Side-chain replacements in a nanobody directed at a pyridoxamine 5'-phosphate oxidase family protein

A lone histidine, carried on a strand, distinguished the surface examined here on the target, a pyridoxamine 5'-phosphate oxidase family protein. Around it lay helices bearing phenylalanines and loops that mixed methionines with small and charged residues.

Target sequence: MKPREMSRDECEELLAKSRFGRIGLSTGDRPYVLPMSYVYAGGVILLHSGLAGKKLDMARENPFVSFEVDSVEGGRWRSVIASGRVRLSSDAGAKERLFDLFTRGEMGGHAGKAFRREDMVKMPMVIWEIEIEELAGREGVW

Starting nanobody (VHH) sequence: QVQLQESGGGLVQAGGSLRLSCAASGNVFRGDFNGWYRQAPGKEREFVAAILDDGGASYADSVKGRFTISRDNAKNTVYLQMNSLKPEDTAVYYCASILQNYWGQGTQVTVSS

Predicted structure:
Amino acid sequence: MKPREMSRDECEELLAKSRFGRIGLSTGDRPYVLPMSYVYAGGVILLHSGLAGKKLDMARENPFVSFEVDSVEGGRWRSVIASGRVRLSSDAGAKERLFDLFTRGEMGGHAGKAFRREDMVKMPMVIWEIEIEELAGREGVW
Amino acid sequence: QVQLQESGGGLVQAGGSLRLSCAASGNVFRGDFNGWYRQAPGKEREFVAAILDDGGASYADSVKGRFTISRDNAKNTVYLQMNSLKPEDTAVYYCASILQNYWGQGTQVTVSS
């Protein structure tokens, strides 16, 4: 069975439903792929990382990235690839946006208040914003 | 879906050390901030430390240099090594999967003079 090309709406639906994918980075024509958690909203893929490491160094040198998300259920699979440019920020606003997207009214806690916005601002991390320039998806059956 | 289980609390003299453990079952800690909060009697819960998926760590100012957070991904376990303990560190310590808002039931740490 030949794979079907997914519509943009279908691609965005898969991005919105998942929280986990793989980012593709490169420097000097050497590719590097690793798993990363993310949130999709407003045409933007948001990720986070610590302040140092290979992936961060590569993204600073080359902002062109790809991001892949897939789902496999029974004999059916879907795969979406978003390609674009990444912007890296440690600004309080970027961290607060990530917090707000994860907590979209679904917060609850066993011992009272959940993680607060001011605690997010203090965390030593980098927010990755992928602005999508190209979005394509395929769907098939095994 | 995530269940968190703390252990390692107890009574210790000032200047002593304890190591707290937080074992997770269900979904792994990927992409979330695993961390520790504490609550002393009559006080609001406060942030202690968090660790990101890639090993980056954040600490409250009051514990910097004394506490170290770490993770063993093979065991899905997060640790808080607490050194140079002070009476003001006395609290119930909660493990959390912060962005997913899952919390453990807490473990008591008591530091005596």
């Amino acid at each position: 069975m030949k794979p079907r090309e997914m519509s943009r709406d279908e691609c965005e639906e898969l991005l919105a439903k998942s929280r986990f994918g793989r980012i593709g980075l490169s420097t000097g024509d050497r590719p590097y792929v690793l798993p990363m958690s993310y949130v999709y909203a407003g045409g933007v893929i948001l990720l986070h990382s610590g302040l140092a490491g290979k992936k961060l160094d590569m993204a600073r040198e080359n902002p062109f990235v790809s991001f892949e998300v897939d789902s496999v259920e029974g004999g059916r699979w879907r795969s979406v690839i978003a390609s674009g440019r990444v912007r890296l920020s440690s600004d309080a606003g970027a961290k607060e946006r990530l917090f707000d997207l994860f907590t979209r009214g679904e917060m609850g806690g066993h011992a009272g208040k959940a993680f607060r916005r001011e605690d997010m601002v203090k965390m030593p991390m980098v927010i990755w914003e992928i602005e999508i320039e190209e979005l394509a998806g395929r769907e098939g059956v095994w | 879906q995530v269940q968190l289980q703390e252990s390692g609390g107890g009574l210790v003299q000032a200047g002593g050390s304890l190591r707290l453990s937080c074992a997770a079952s269900g979904n792994v800690f990927r992409g979330d901030f695993n961390g520790w909060y504490r609550q002393a009697p009559g006080k609001e819960r406060e942030f202690v430390a968090a660790i990101l998926d890639d090993g980056g760590a954040s600490y409250a100012d009051s514990v910097k240099g004394r506490f170290t957070i770490s993770r063993d991904n093979a065991k899905n376990t997060v640790y808080l090594q607490m050194n140079s303990l002070k009476p003001e560190d006395t609290a119930v310590y909660y493990c959390a999967s912060i962005l997913q808002n899952y919390w453990g039931q807490g473990t008591q740490v008591t530091v005596s003079s």

All structures and effects on binding were computed, and should be read as plausible estimates rather than measurements. Residues are numbered sequentially along each chain, not by an antibody scheme. Each design was made from, and compared with, the best one so far, termed the parent sequence. The starting nanobody could not be placed on the target with confidence.

(1) The first design combined p.Arg30Lys in CDR1, p.Asp54Glu in CDR2 and p.Ile98Arg in CDR3, and its predicted effect was to reduce binding. Two replacements conserved charge, while the third exchanged a hydrophobic side chain for a cationic one. Neither this design nor the parent sequence had a reliable pose, so contacts could not explain the decline, and the replacements were discarded.

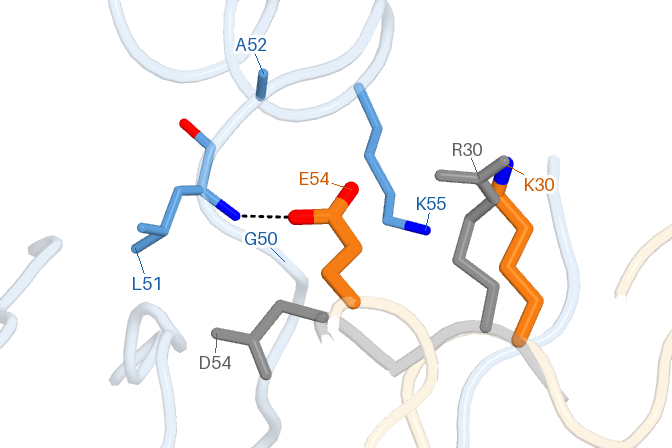
Binder replacements p.Asp54Glu and p.Arg30Lys, with the old binder laid onto the new pose, showing old side chains in gray, new ones in orange and target Gly50, Leu51, Ala52 and Lys55 in blue. In every panel, a dashed line is a polar contact in that particular model; the description keeps to bonds found in a majority of the models.

(2) After p.Phe33Val in CDR1 and p.Leu99Ile in CDR3, predicted binding remained comparable. A defined pose did emerge, in which binder Val33 lay against target His48 and Met123, and binder Ile99 against target Phe102. These aliphatic side chains had found plausible partners but brought no clear advantage, and the parent sequence stood.

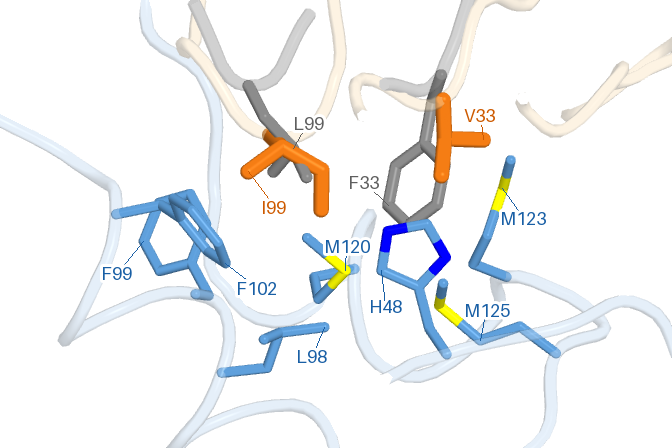
Binder p.Leu99Ile and p.Phe33Val with target His48, Phe102 and Met123.

(3) Introducing p.Gly31Asn and p.Phe33Leu into CDR1 was predicted to raise binding. Binder Asn31 hydrogen-bonded to both the side chain and backbone of target Ser37, while its own backbone bonded to target His48. Binder Leu33 settled against target Phe99 and Met123. An amide suited to the polar strand residues and a flexible aliphatic group suited to the nonpolar patch probably helped fix the loop, although their contributions were not separated. Both were carried forward.

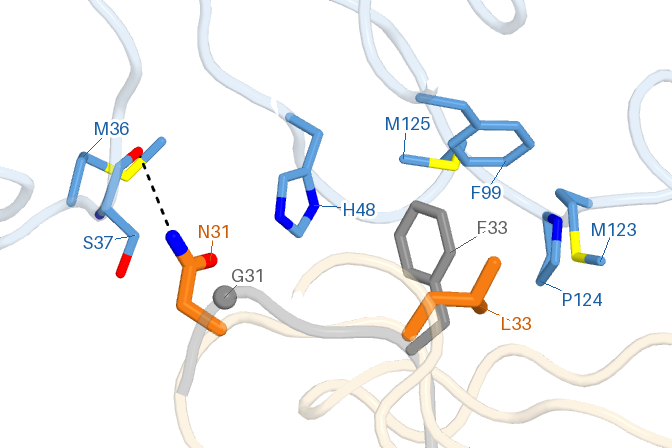
Binder p.Phe33Leu and p.Gly31Asn with target Ser37, His48, Phe99 and Met123.

(4) Compared with the parent sequence, p.Ile98Trp and p.Leu99Trp in CDR3 produced looser modelled binding. Binder Ile98 had rested on target Phe115, and binder Leu99 among target His48, Leu98, Phe99 and Phe102. Both tryptophans reached target Met120, and Trp99 hydrogen-bonded to target His48, but the nanobody shifted and lost framework contacts with target Ala114 and Asp119. The indoles were perhaps too bulky for the original arrangement, and neither was kept.

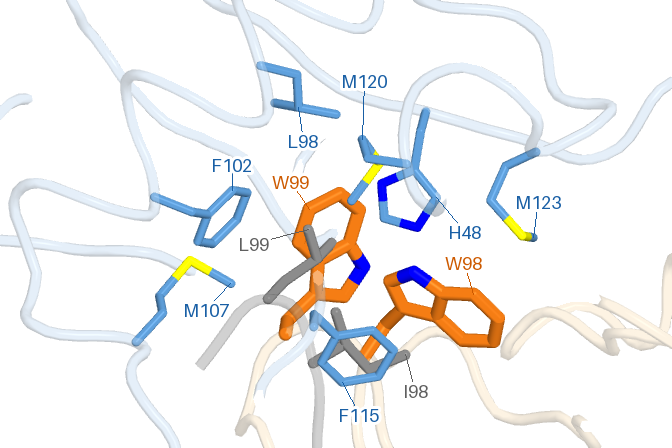
Binder p.Leu99Trp and p.Ile98Trp with target His48, Phe102, Phe115 and Met120.

(5) The computed effect of p.Leu33Ile, p.Gly56Leu and p.Ile98Leu, one in each CDR, was to reduce binding greatly. Previously, binder Leu33 had engaged target Phe99 and Met123, binder Ile98 had met target Phe115, and binder Gly56 had grazed target Pro124. Now no dependable pose remained. Altered branching or new bulk at position 56 may have spoiled the fit, and the design was dropped.

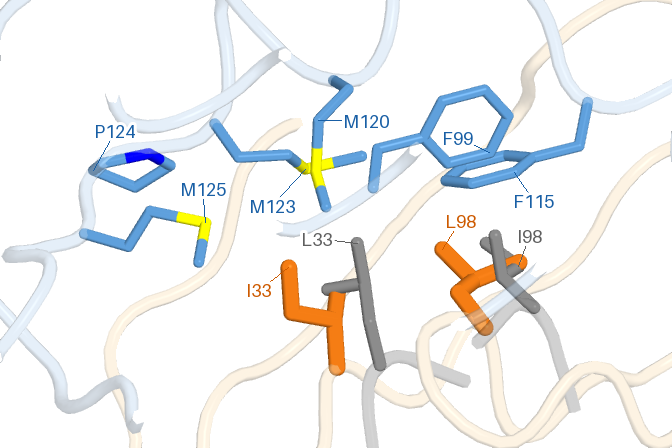
Binder p.Leu33Ile and p.Ile98Leu with target Phe99, Phe115 and Met123.

(6) Following p.Asp32Asn and p.Leu33Phe in CDR1 and p.Tyr59Phe in CDR2, predicted binding deteriorated. The pose again became uncertain. Binder Asp32 and Tyr59 had only brushed target His48 and Lys122, respectively, which made the loss of the well-packed Leu33 the likelier cause, though an unproven one. The parent sequence was retained.

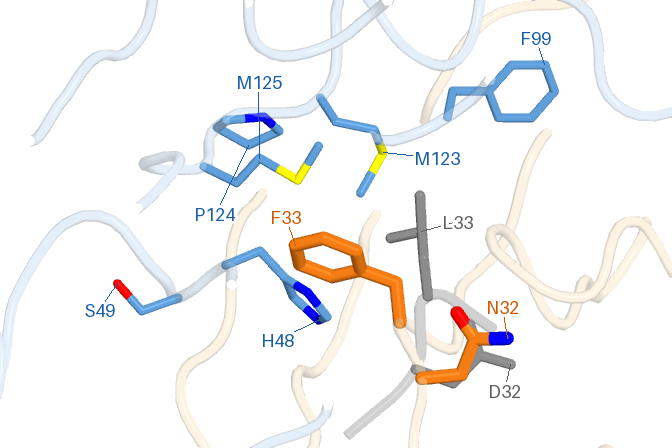
Binder p.Leu33Phe and p.Asp32Asn with target His48, Phe99 and Met123.

(7) Introducing p.Leu52Glu and p.Ser58Gly into CDR2, with p.Gln100Arg in CDR3, raised modelled binding. Binder Leu52 had lain against target Pro124 and Met125; the glutamate kept the methionine contact, reached target Ser49 and Gly50, and hydrogen-bonded to target His48. Its methylenes and carboxylate apparently suited this boundary between nonpolar and polar surface. Binder Gly58 and Arg100 made only marginal contacts. Elsewhere, binder Glu44 gained a salt bridge to target Arg116, and binder Leu33 and Phe47 gained packing against target Pro124 and Lys122, respectively. All three replacements were adopted, with the credit shared.

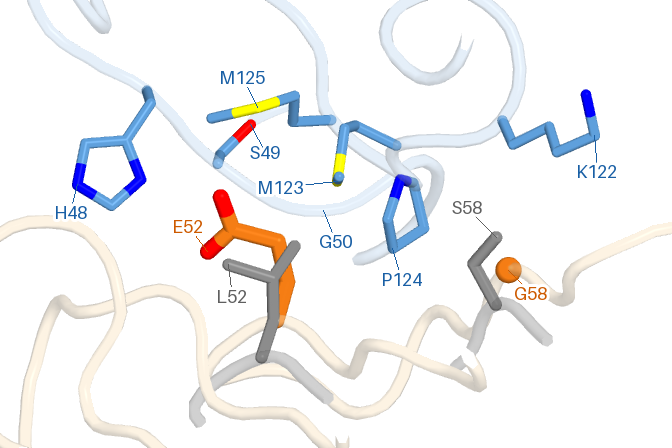
Binder p.Leu52Glu and p.Ser58Gly with target His48, Ser49, Gly50, Pro124 and Met125.

(8) Relative to the parent sequence, p.Gly56Ser in CDR2 and p.Asn101Gly in CDR3 produced tighter predicted binding. Whereas binder Gly56 had skimmed target Pro124, the serine sat against target Gly50 and Leu51 and hydrogen-bonded to the latter's backbone. A small hydroxyl side chain seemed well matched to this loop. Binder position 101 stayed at the fringe of target Met107, so the contacts revealed no separate benefit from glycine. Both replacements were carried forward.

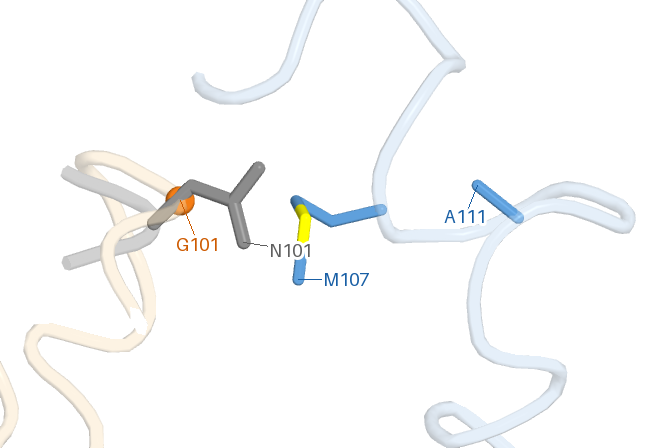
Binder p.Asn101Gly with target Met107 and Ala111.

(9) The expected effect of the reversions p.Asn31Gly and p.Glu52Leu was to reduce binding. Binder Gly31 kept a backbone hydrogen bond to target His48 but let go of target Ser37, and binder Leu52 retained only target Met125. Binder Asp54 also lost its hold on target Gly50 and Leu51. This supported a joint role for the two polar side chains, which stayed in the parent sequence.

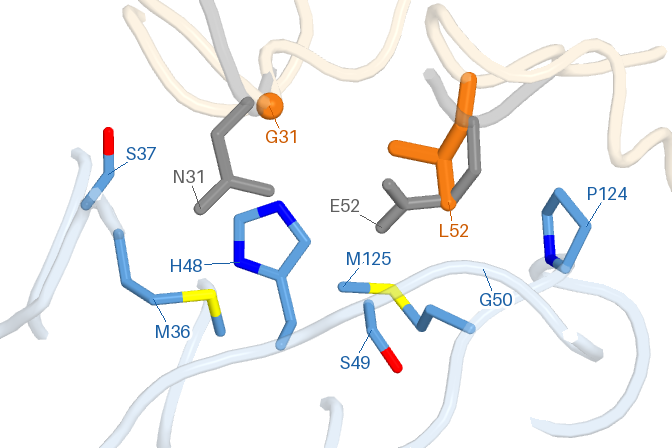
Binder p.Glu52Leu and p.Asn31Gly with target Ser37, His48, Gly50 and Met125.

(10) With p.Ile98Val and p.Gly101Leu in CDR3, computed binding deteriorated. Binder Leu101 took over target Phe99 and Phe115, formerly the partners of binder Ile98, and also met target Phe102 and Thr103. Binder Val98 moved toward target His48 and the nearby methionines. In the shifted pose, binder Asn31 lost its bond to the backbone of target Ser37, and binder Glu44 exchanged target Arg116 for Lys122. The added packing apparently did not repay these disturbances, and the design was set aside.

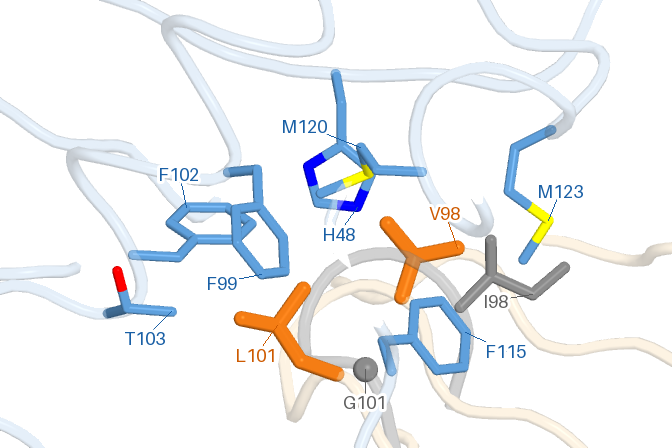
Binder p.Ile98Val and p.Gly101Leu, with the old binder laid onto the new pose, beside target His48, Phe99, Phe102 and Phe115.

(11) Introducing p.Ser56Glu and p.Gly58Tyr into CDR2 was predicted to lower binding sharply. Binder Glu56 gave up the serine's contacts with target Leu51 and formed a salt bridge to target Lys55, and both new side chains bonded to the backbone of target Gly50. However, the nanobody moved, separating its Asn31 from target Ser37. The larger residues probably could not be housed in the original pose, and neither was retained.

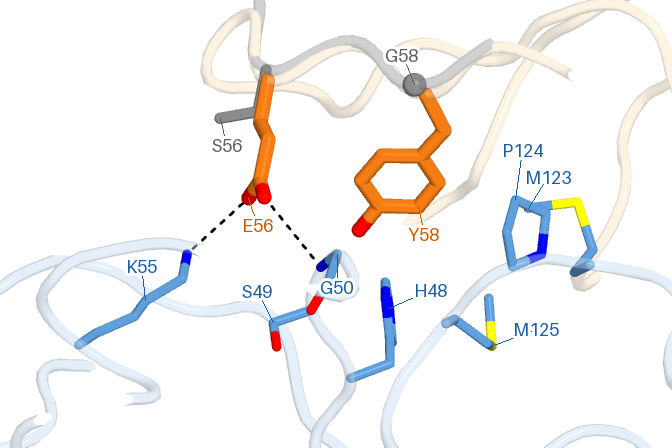
Binder p.Ser56Glu and p.Gly58Tyr, with the old binder laid onto the new pose, beside target Ser49, Gly50 and Lys55.

(12) Against the parent sequence, p.Asn31Asp and p.Leu33His in CDR1 gave looser predicted binding. Binder Asp31 still bonded to the side chain of target Ser37, but the backbone-mediated bonds with target Ser37 and His48 disappeared, perhaps partly because a carboxylate cannot donate hydrogen bonds as an amide does. Binder His33 kept the leucine's partners and added target Phe99, yet placed a polar ring in nonpolar surroundings. Either change could have been responsible, and both were discarded.

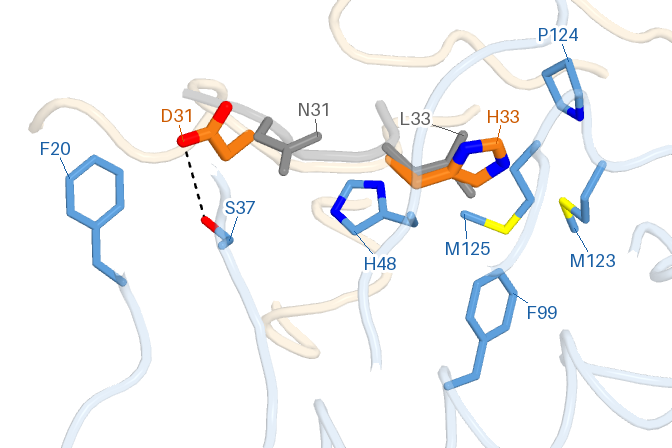
Binder p.Leu33His and p.Asn31Asp with target Ser37, His48, Phe99 and Met123.

(13) The modelled effect of p.Ile98Val with p.Gly101Phe in CDR3 was to reduce binding greatly. Where glycine had made almost no contact, binder Phe101 lodged among target His48, Phe99, Phe102, Phe115 and Met120, while binder Val98 was left with only glancing contacts. The pose shifted and binder Asn31 parted from target Ser37. This design differed from design 10 only at position 101, suggesting that the larger ring was more disruptive there than leucine. It was not adopted.

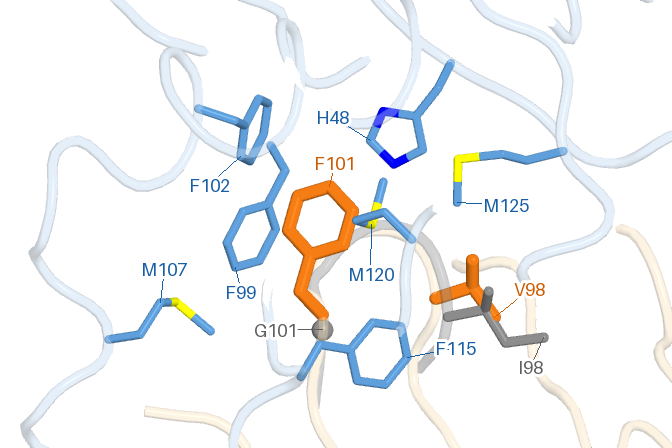
Binder p.Gly101Phe and p.Ile98Val, with the old binder laid onto the new pose, beside target Phe99, Phe102, Phe115 and Met120.

(14) After p.Arg30Asn in CDR1 and p.Asp54Leu in CDR2, predicted binding deteriorated severely. Binder position 30 had no persistent target contact in either form. Binder Asp54 had rested on target Gly50 and bonded to the backbone of target Leu51, whereas leucine, lacking a polar group, merely grazed target Ala52. Bonds from other binder residues to target Ser37, His48 and Arg116 were lost too. The aspartate may have steadied the wider polar network, although an indirect role for binder Arg30 was not excluded. The parent sequence stood.

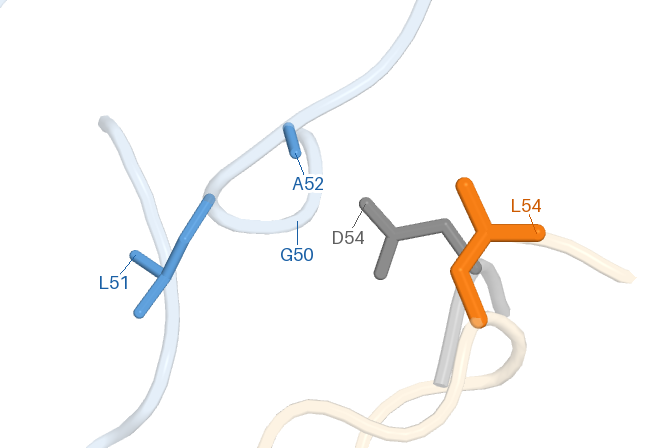
Binder p.Asp54Leu with target Gly50, Leu51 and Ala52.

(15) Introducing p.Gly58Lys and p.Tyr59Trp into CDR2, with p.Leu99Ile in CDR3, lowered computed binding steeply. Binder Lys58 pressed against target Met123 and the like-charged Lys122, while binder Trp59 found no stable partner. Binder Ile99 lost target Leu98 and Phe99 and met target Ser37, as binder Asn31 slid toward target Pro35 and Met36. Bulk, charge or branching could each have driven this shift, and none of the replacements was kept.

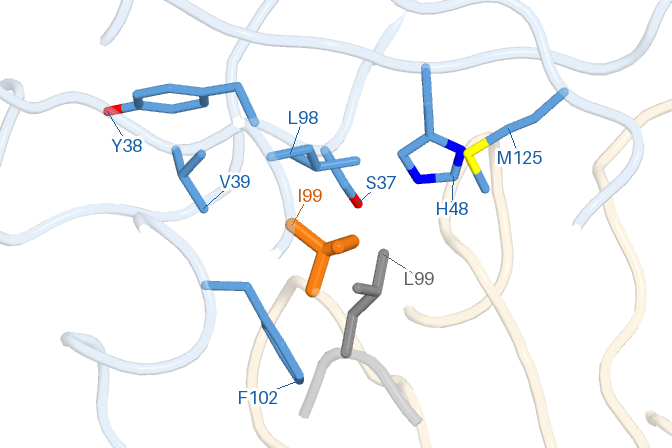
Binder p.Leu99Ile with target Ser37, His48, Leu98 and Phe102.

(16) Compared with the parent sequence, p.Glu52Leu in CDR2 and p.Leu99Phe in CDR3 produced looser modelled binding. As in design 9, binder Leu52 touched only target Met125, forfeiting the hydrogen bond to target His48. The new ring at binder position 99 traded target Phe102 for Met125, and binder Asn31 disengaged from target Ser37. Greater hydrophobicity seemed a poor substitute for the polar bonds, and the design was dropped.

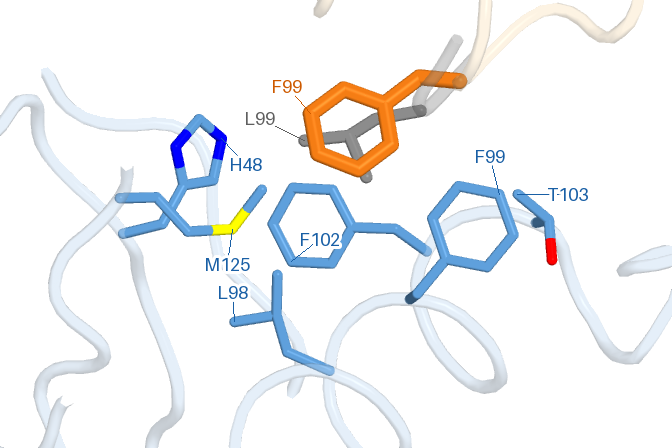
Binder p.Leu99Phe with target His48, Leu98, Phe99, Phe102 and Met125.

(17) The predicted effect of p.Glu52Asn and p.Gly58Ser in CDR2, with p.Leu99Phe in CDR3, was to reduce binding greatly. The shorter binder Asn52 bonded to the backbones of target Ser49 and Pro124 instead of to target His48, and binder Ser58 bonded to the backbone of target Lys122. The phenylalanine kept all the leucine's partners and added target Met125. Losing the histidine bond, and a backbone bond from binder Asn31 to target Ser37, may have mattered, but the contacts did not fully explain so large a decline. The parent sequence was retained.

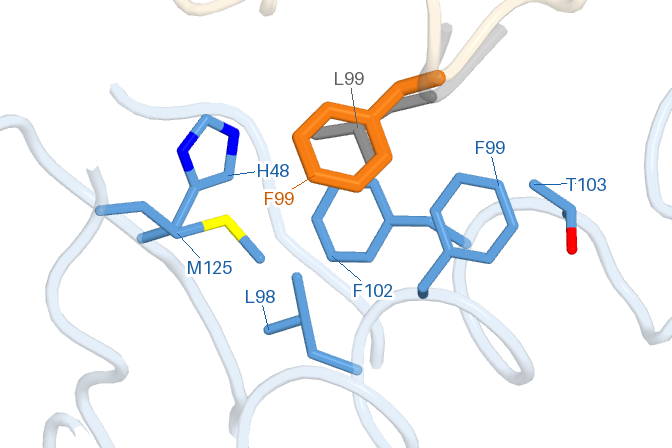
Binder p.Leu99Phe with target His48, Phe99, Phe102, Thr103 and Met125.

Design 8 was the best overall and was predicted to bind far better than the starting nanobody, with a confidently modelled interface. It carried p.Gly31Asn, p.Phe33Leu, p.Leu52Glu, p.Gly56Ser, p.Ser58Gly, p.Gln100Arg and p.Asn101Gly.

Final sequence: QVQLQESGGGLVQAGGSLRLSCAASGNVFRNDLNGWYRQAPGKEREFVAAIEDDGSAGYADSVKGRFTISRDNAKNTVYLQMNSLKPEDTAVYYCASILRGYWGQGTQVTVSS

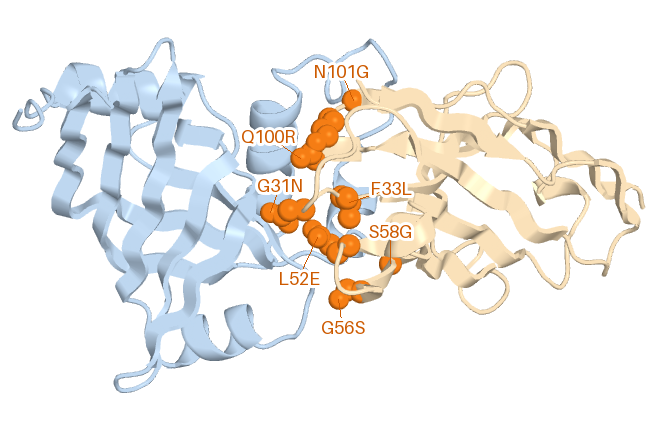
The whole final complex, with the target in pale blue, the binder in pale orange and side chains that differ from the start as orange spheres.

The predictions favored a binder that combined precise hydrogen bonding with moderately sized hydrophobic side chains. The polar part comprised an amide at binder position 31 for target Ser37 and His48, glutamate at 52 for the same histidine, and short polar residues at 54 and 56 for the backbone of target Leu51. The nonpolar part set binder Leu33 against target Met123, Pro124 and Met125, and binder Ile98 and Leu99 against the cluster of target Leu98, Phe99, Phe102 and Phe115. In the binder framework, Tyr37, Phe47 and Trp103 added aromatic packing, while Glu44 and Asp61 paired with target Arg116 and Lys122, respectively.

Although replacements were always made in groups, the predictions favored keeping binder positions 56, 58 and 101 small, avoiding aromatic rings at 33, 98 and 99, and avoiding leucine in place of the carboxylates at 52 and 54. They consistently disfavored designs that gained local contacts while giving up hydrogen bonds between binder position 31 and target Ser37.